The target was a DUF2795 domain-containing protein from Pseudonocardia.

Target sequence: MAVTNDPGAVPVTRIEVLDFVAEAFDTVPARPHTLVEVAVRNGARDAVIAVLGRLPDVELREPQQLWDYLSEVPESLPQRR

Starting nanobody, numbered sequentially along the chain: EVQLQASGGGLVQAGGSLRLSCAASGSIDIIKSMAWYRQSPGKERELVAKSSYVGTDYADSVKGRFTISNDAAKNTVDLQMNSLKPEDTAVYYCNASYVVYVNGHYEVGEVWGQGTQVTVSS

Computed backbone of the complex, before any changes:
Amino acid sequence: MAVTNDPGAVPVTRIEVLDFVAEAFDTVPARPHTLVEVAVRNGARDAVIAVLGRLPDVELREPQQLWDYLSEVPESLPQRR
Amino acid sequence: EVQLQASGGGLVQAGGSLRLSCAASGSIDIIKSMAWYRQSPGKERELVAKSSYVGTDYADSVKGRFTISNDAAKNTVDLQMNSLKPEDTAVYYCNASYVVYVNGHYEVGEVWGQGTQVTVSS
């Protein structure tokens, strides 16, 4: 995405997701309920919670595994070329 | 299905107090926030007070006079309204934002209670 000044919404990124759920991985395996609960407690916006809510009921042992299930989430905000 | 039941409205003299109460029921996995809004005739609905894991927020017009409190064990939120003024006259609405597990996924939802009339006379 070359340039987007999004007047309605900021896209959810992998960095943002990790900012809100990293501590859930202090006790592995992490499950979607725990990830959502941690994100809510940390004040994540609804868009982040909705992204996490798409996870199937799987056990995760490290944060990198999230992207196997959430591959559409970009790593960072769009930049100019 | 999540439902909110609000109570406690009524007629009160200026300078008086009222306490509104709102109870959430139904299948809820996580309550994100509970809040009170109000709407006066001819005006848009406005936030009065909100309670969430990250703290509480109040409209500037009610700071120092209104106090929101919640009881997580009972899934209730109350609004203590002191030093009431005629401009506080409005229909008050309870609101909850929540997360529920549905069809194999977590979904964010929002629900509104019935309005309760608060009338503050001079």

Every structure here, and every gain, loss or tie in binding, was a computed estimate rather than a measurement.

## Design 1: Y53F/V99Y

For Y53F/V99Y, predicted binding worsened relative to the starting nanobody, the current lead. Binder Y53 in CDR2 had rested against target V40 and R41, while V99 in CDR3 had grazed target V36, V40 and I49. The mutant could not be placed reliably, so the lost hydroxyl and the added bulk both remained possible causes.

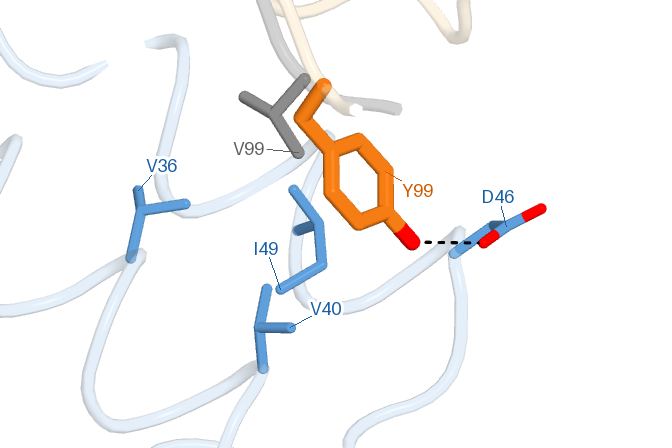
V99Y beside target V36, V40, D46 and I49, with the old side chain gray, the new one orange and target residues blue. The close-ups each come from a single predicted structure, whose polar contacts are dashed; the text counts only contacts that most of the models share.

## Design 2: Y53D/H105D

Looking at Y53D/H105D, the computed verdict was strongly unfavorable. Aspartates replaced the binder ring lying on target V40 and R41 and a CDR3 histidine that brushed target G53. An acid might pair with arginine, but it covers valine poorly. No dependable model of the complex emerged to test either idea.

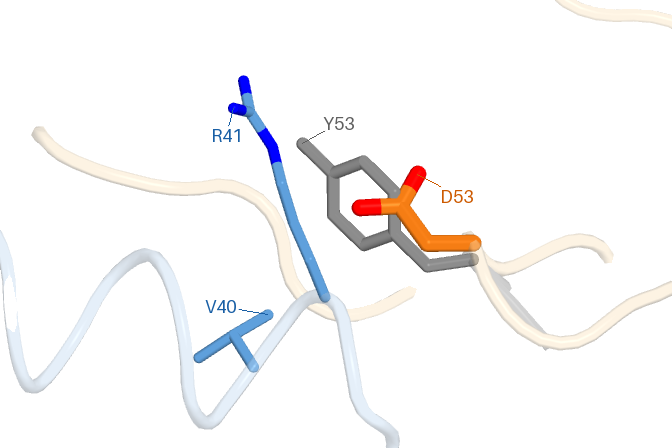
Y53D with target V40 and R41.

## Design 3: I30L/H105I

The I30L/H105I mutant roughly preserved predicted binding and was not kept. In CDR1, binder I30 had contacted target V36, E37 and V40 along a helix; leucine, branching farther from the backbone, retained only E37 and V40. Binder I105 lightly touched target R54 as well as G53.

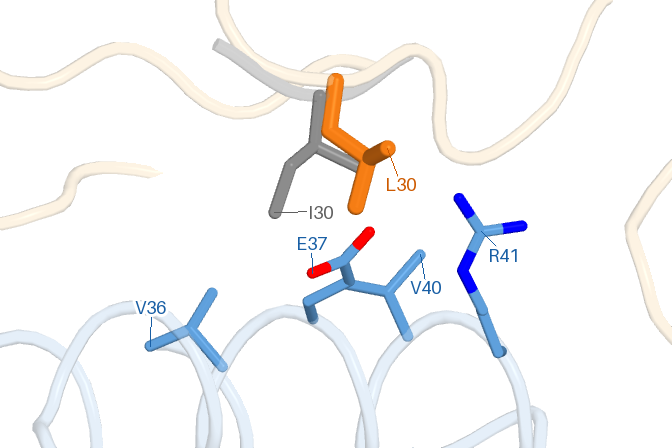
I30L with target V36, E37, V40 and R41.

## Design 4: K32R/Y53V

When K32R/Y53V was introduced, the modelled complex was weaker. Binder K32 in CDR1 had lain across target V40 and I49 and formed a salt bridge with D46. Arginine kept the charge in a bulkier group, while valine shortened the binder's reach toward target V40 and R41. The mutant's placement was too uncertain to show which mattered.

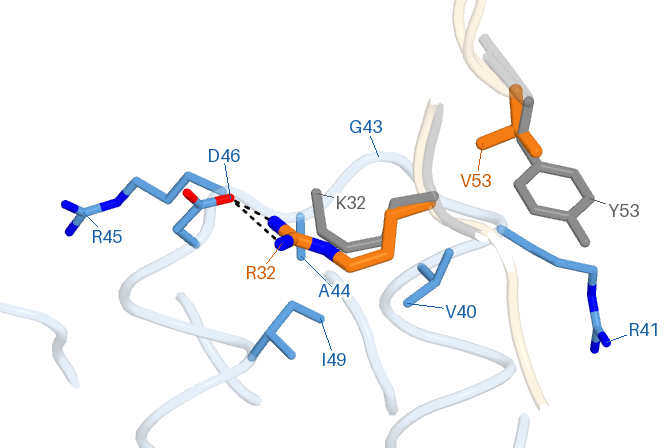
K32R/Y53V with target V40, R41, D46, I49 and nearby residues.

## Design 5: Y106W/V108A

After Y106W/V108A, the binder showed a large loss in predicted affinity. In CDR3, Y106 had nestled against target P32, H33 and V36 and made a backbone-to-backbone hydrogen bond with G53, while binder V108 covered target D46 and I49. No convincing pose remained. Tryptophan may have been too large, alanine too small, or both.

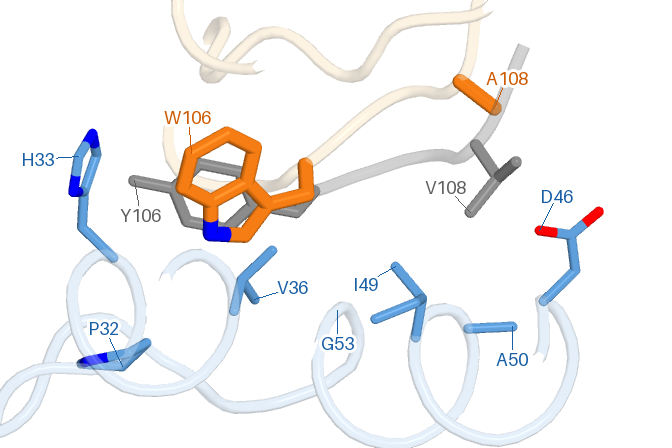
Y106W/V108A with target P32, H33, V36, D46, I49, A50 and G53.

## Design 6: G104R/Y106D

With G104R/Y106D, computed binding deteriorated sharply versus the current lead. Binder G104 had only skimmed target L55, but glycine permits loop shapes that arginine resists. Aspartate also removed the binder ring from target P32, H33 and V36. Either could explain why the complex was no longer modelled with confidence.

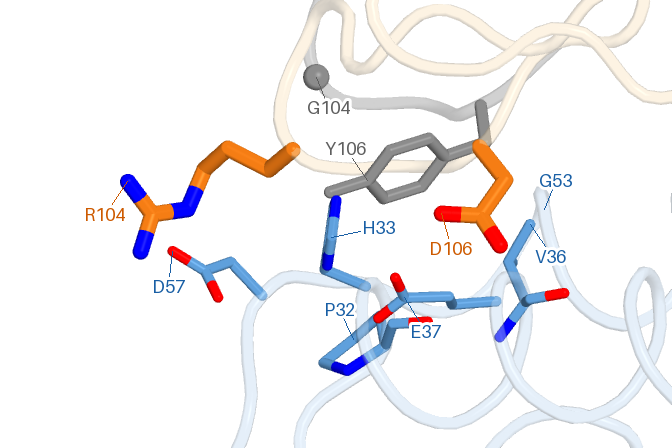
G104R/Y106D laid onto the earlier design's pose, near target P32, H33, V36, E37, G53 and D57.

## Design 7: Y53P/Y106K

For Y53P/Y106K, predicted binding worsened greatly. The binder gave up two rings together, one on target V40 and R41 and the other on target P32, H33 and V36. Proline constrains the backbone and lysine lacks a flat face, both plausible liabilities, though there was no trustworthy pose to inspect.

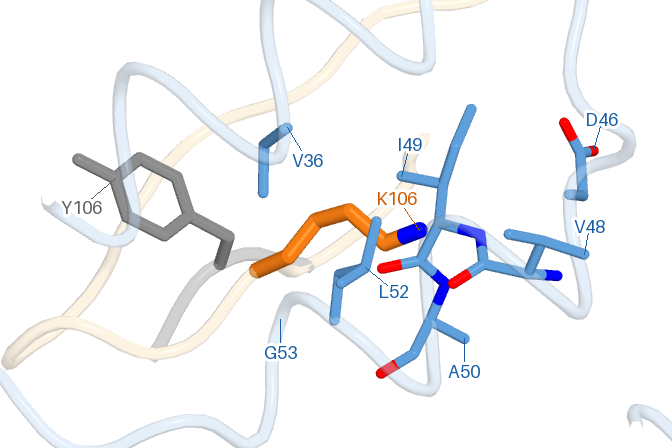
Y106K laid onto the earlier design's pose, near target V36, D46, I49, L52 and G53.

## Design 8: I30V/G104A

Looking at I30V/G104A, the computed verdict was unfavorable. The shorter binder V30 kept target E37 and V40 but lost V36, and binder A104 lacked glycine's faint contact with target L55. Leucine had also lost target V36 in design 3 without an overall penalty, so that contact alone was not a sufficient explanation.

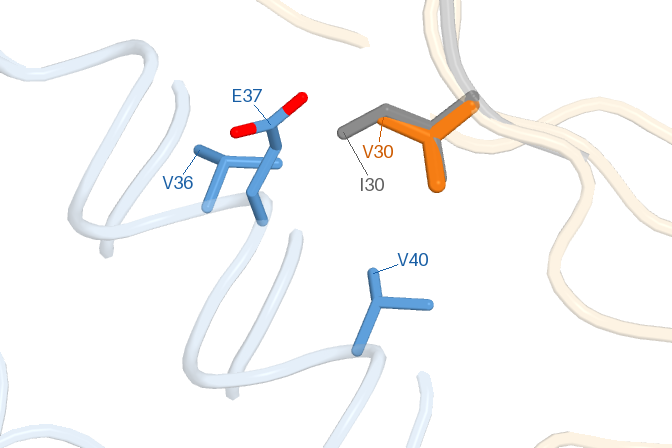
I30V with target V36, E37 and V40.

## Design 9: H105I/E107V

The H105I/E107V mutant had enhanced predicted binding and became the current lead, with both mutations carried forward. Binder I105 grazed target G53 and R54, where histidine had grazed only G53. Binder position 107 made no lasting target contact as either residue, so the contacts did not explain the gain. Valine may have favored an extended CDR3 shape, but it was not tested alone.

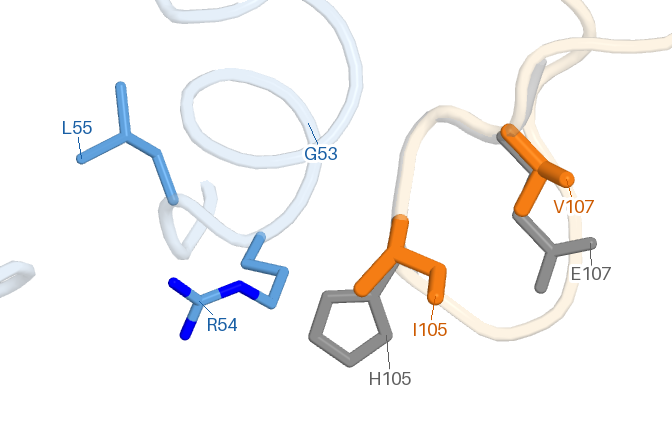
H105I/E107V with target G53, R54 and L55.

## Design 10: Y53M/V99L

When Y53M/V99L was introduced, the modelled complex was much weaker. In the current lead, binder V99 sat against target V36 and binder Y53 against target V40 and R41. Both replacements were hydrophobic, yet no reliable pose was found, suggesting that shape mattered at one or both sites.

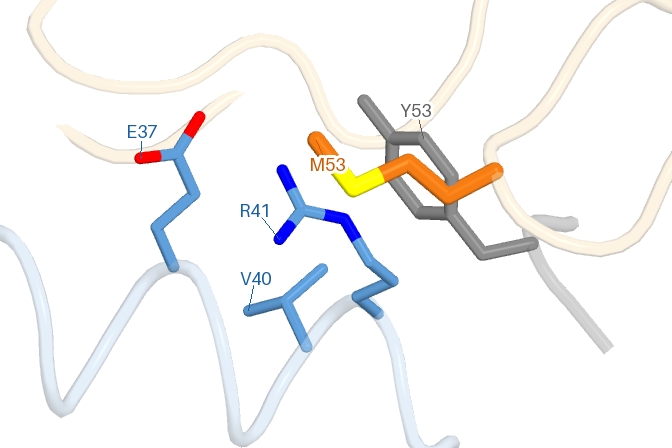
Y53M with target E37, V40 and R41.

## Design 11: Y53K/Y106H

After Y53K/Y106H, predicted affinity was about level with the current lead, which stayed in place. Binder K53 still lay on target V40 and R41, probably using its long hydrocarbon stem. Binder H106 retained tyrosine's contacts with target P32, H33, V36 and G53, including the backbone hydrogen bond. Target H33 also gained a hydrogen bond from binder D29 and contact with binder I30. Neither tyrosine was indispensable in this combination.

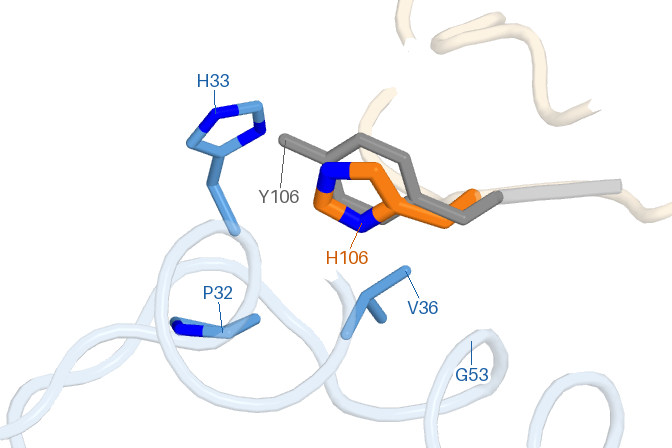
Y106H with target P32, H33, V36 and G53.

## Design 12: Y53E/V108L

With Y53E/V108L, computed binding deteriorated versus the current lead. Binder E53 still touched target R41, but formed no salt bridge and lost V40. Binder L108 contacted target D46 and I49 just as valine had. Uncovering target V40 was a plausible cost, although a poorer leucine fit could not be excluded.

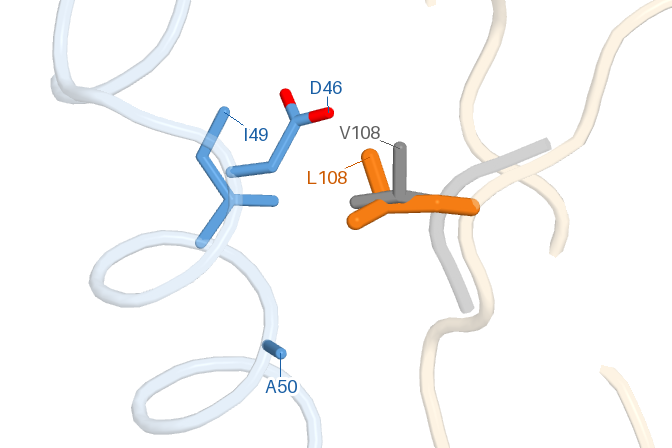
V108L with target D46, I49 and A50.

## Design 13: I30L/Y106F

For I30L/Y106F, predicted binding worsened greatly. Binder L30 again lost target V36, while binder F106 kept all of tyrosine's partners and the backbone bond to target G53. These contacts did not account for so large a drop. A polar group on the ring, shared by tyrosine and histidine, may have mattered, or leucine may have cost more in this background.

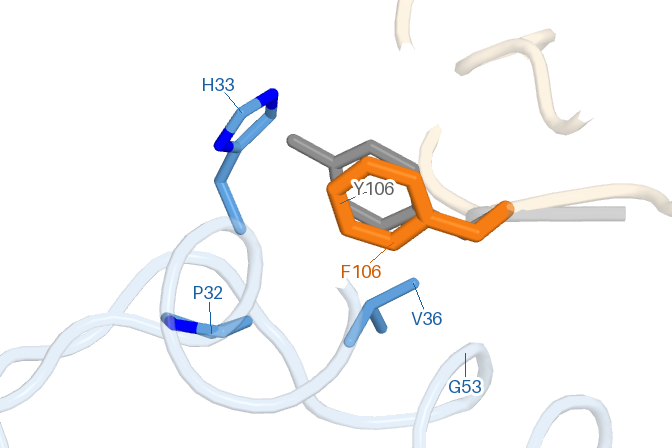
Y106F with target P32, H33, V36 and G53.

## Design 14: Y53S/V99P

Looking at Y53S/V99P, the computed verdict was strongly unfavorable. Binder S53 hydrogen-bonded to the backbone of target V40 and R41 but stopped packing against V40, and binder P99 still met target V36. Binder D29 and I30 gained contacts with target H33, while binder Y106 lost target P32. The new hydrogen bonds apparently could not offset lost packing or a possible distortion of CDR3 by proline.

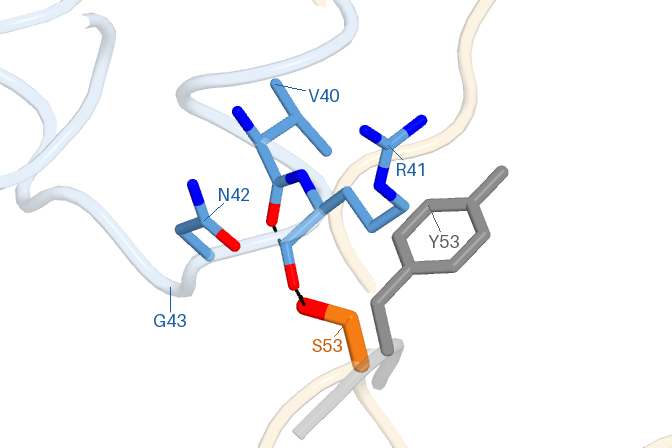
Y53S with target V40, R41, N42 and G43.

## Design 15: I31F/Y106D

The I31F/Y106D mutant had greatly diminished predicted binding. Binder I31 in CDR1 had been only marginally in contact with target V40, and the mutant gave no credible pose. As in design 6, aspartate replaced the binder ring on target P32, H33 and V36, suggesting that a small acid suited this patch poorly, though phenylalanine may have contributed.

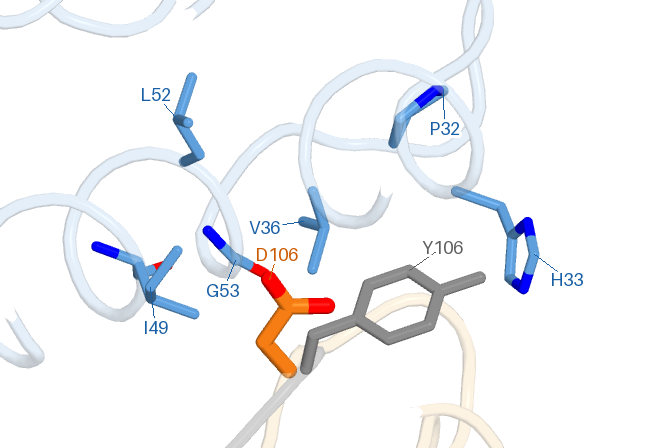
Y106D laid onto the earlier design's pose, near target P32, H33, V36, I49, L52 and G53.

## Design 16: S97H/I105H

When S97H/I105H was introduced, the modelled complex was tighter, and this became the current lead. In CDR3, S97 had scarcely reached target D46; the longer histidine packed against it and hydrogen-bonded to it. Restored binder H105 bonded to the backbone of target L55, replacing isoleucine's glancing contacts. Binder K32 gained contact with target R45 and a bond to the A44 backbone, binder V54 met target N42, and binder I30 lost target V36. The added polar contacts plausibly helped, but neither mutation was isolated.

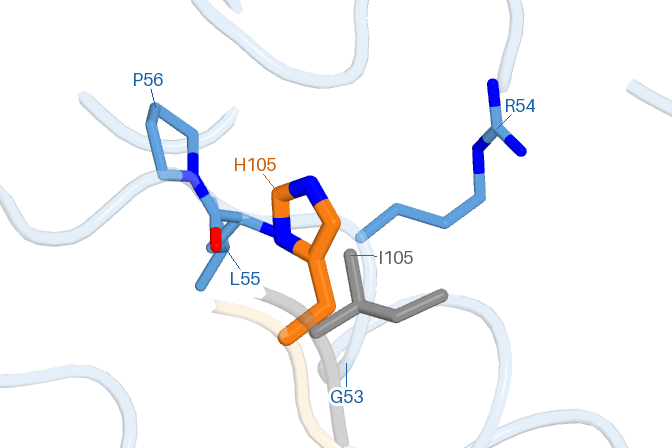
I105H with target G53, R54, L55 and P56.

## Design 17: K32I/T56S

After K32I/T56S, the binder showed a gain in predicted affinity, and both mutations were kept. Binder I32 retained target V40 and I49 but gave up the D46 salt bridge, the A44 backbone bond and the R45 contact. Binder position 56 in CDR2 had no stable target contact before or after, and binder Y106 regained packing against target G53. Isoleucine may have suited the hydrophobic pair better while binder H97 engaged target D46, although T56S could also have contributed.

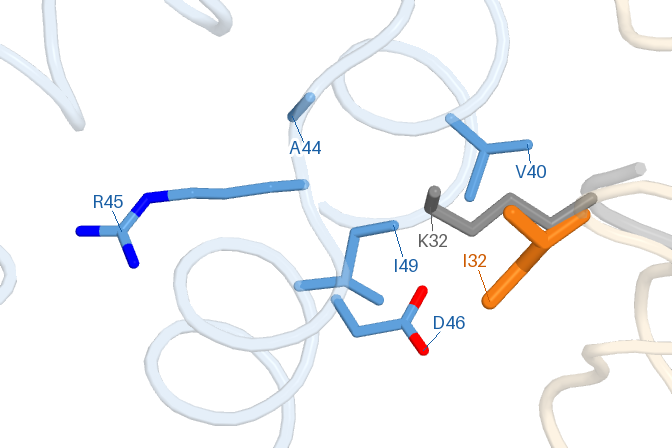
K32I with target V40, A44, R45, D46 and I49.

## The resulting binder

Design 17 was the best overall, with a confidently modelled interface and far better predicted binding than the start. It carried K32I, T56S, S97H and E107V, with H105 restored.

Final sequence: EVQLQASGGGLVQAGGSLRLSCAASGSIDIIISMAWYRQSPGKERELVAKSSYVGSDYADSVKGRFTISNDAAKNTVDLQMNSLKPEDTAVYYCNAHYVVYVNGHYVVGEVWGQGTQVTVSS

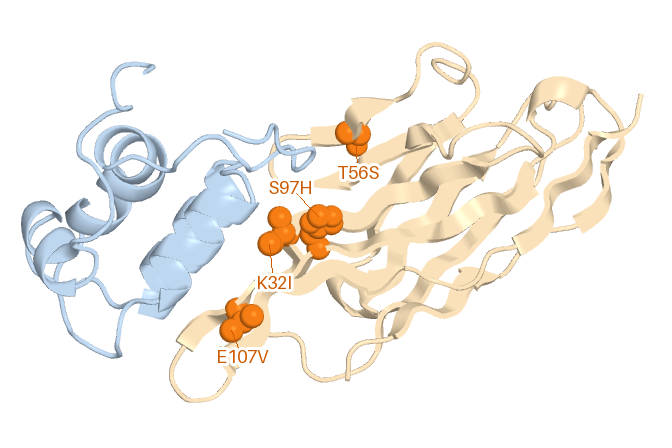
The whole final complex, with the target pale blue, the binder pale orange and side chains that differ from the start as orange spheres.

## What the predictions favored

The predictions favored hydrophobic cover over the target's helical V36, V40 and I49, supplied by the branched binder side chains I30, I32, V99 and V108. Binder Y53 lay across target V40 and R41, with V54 alongside on target N42 and G43. Binder position 106 appeared to need a ring with a polar group, tyrosine or histidine, against target P32, H33 and V36, and its backbone bonded to target G53.

Polar contacts flanked this packing. Binder H97 hydrogen-bonded to target D46, and binder H105 to the target backbone, at R54 in the final model. The salt bridge from binder position 32 was dispensable in that setting.

On these predictions, the changes to avoid were acidic or small residues at binder position 53, aspartate at 106, and departures from valine at 99 or 108. Lysine was the only replacement at 53 in a design that held level. Because all mutations came in pairs, these preferences remained inferences.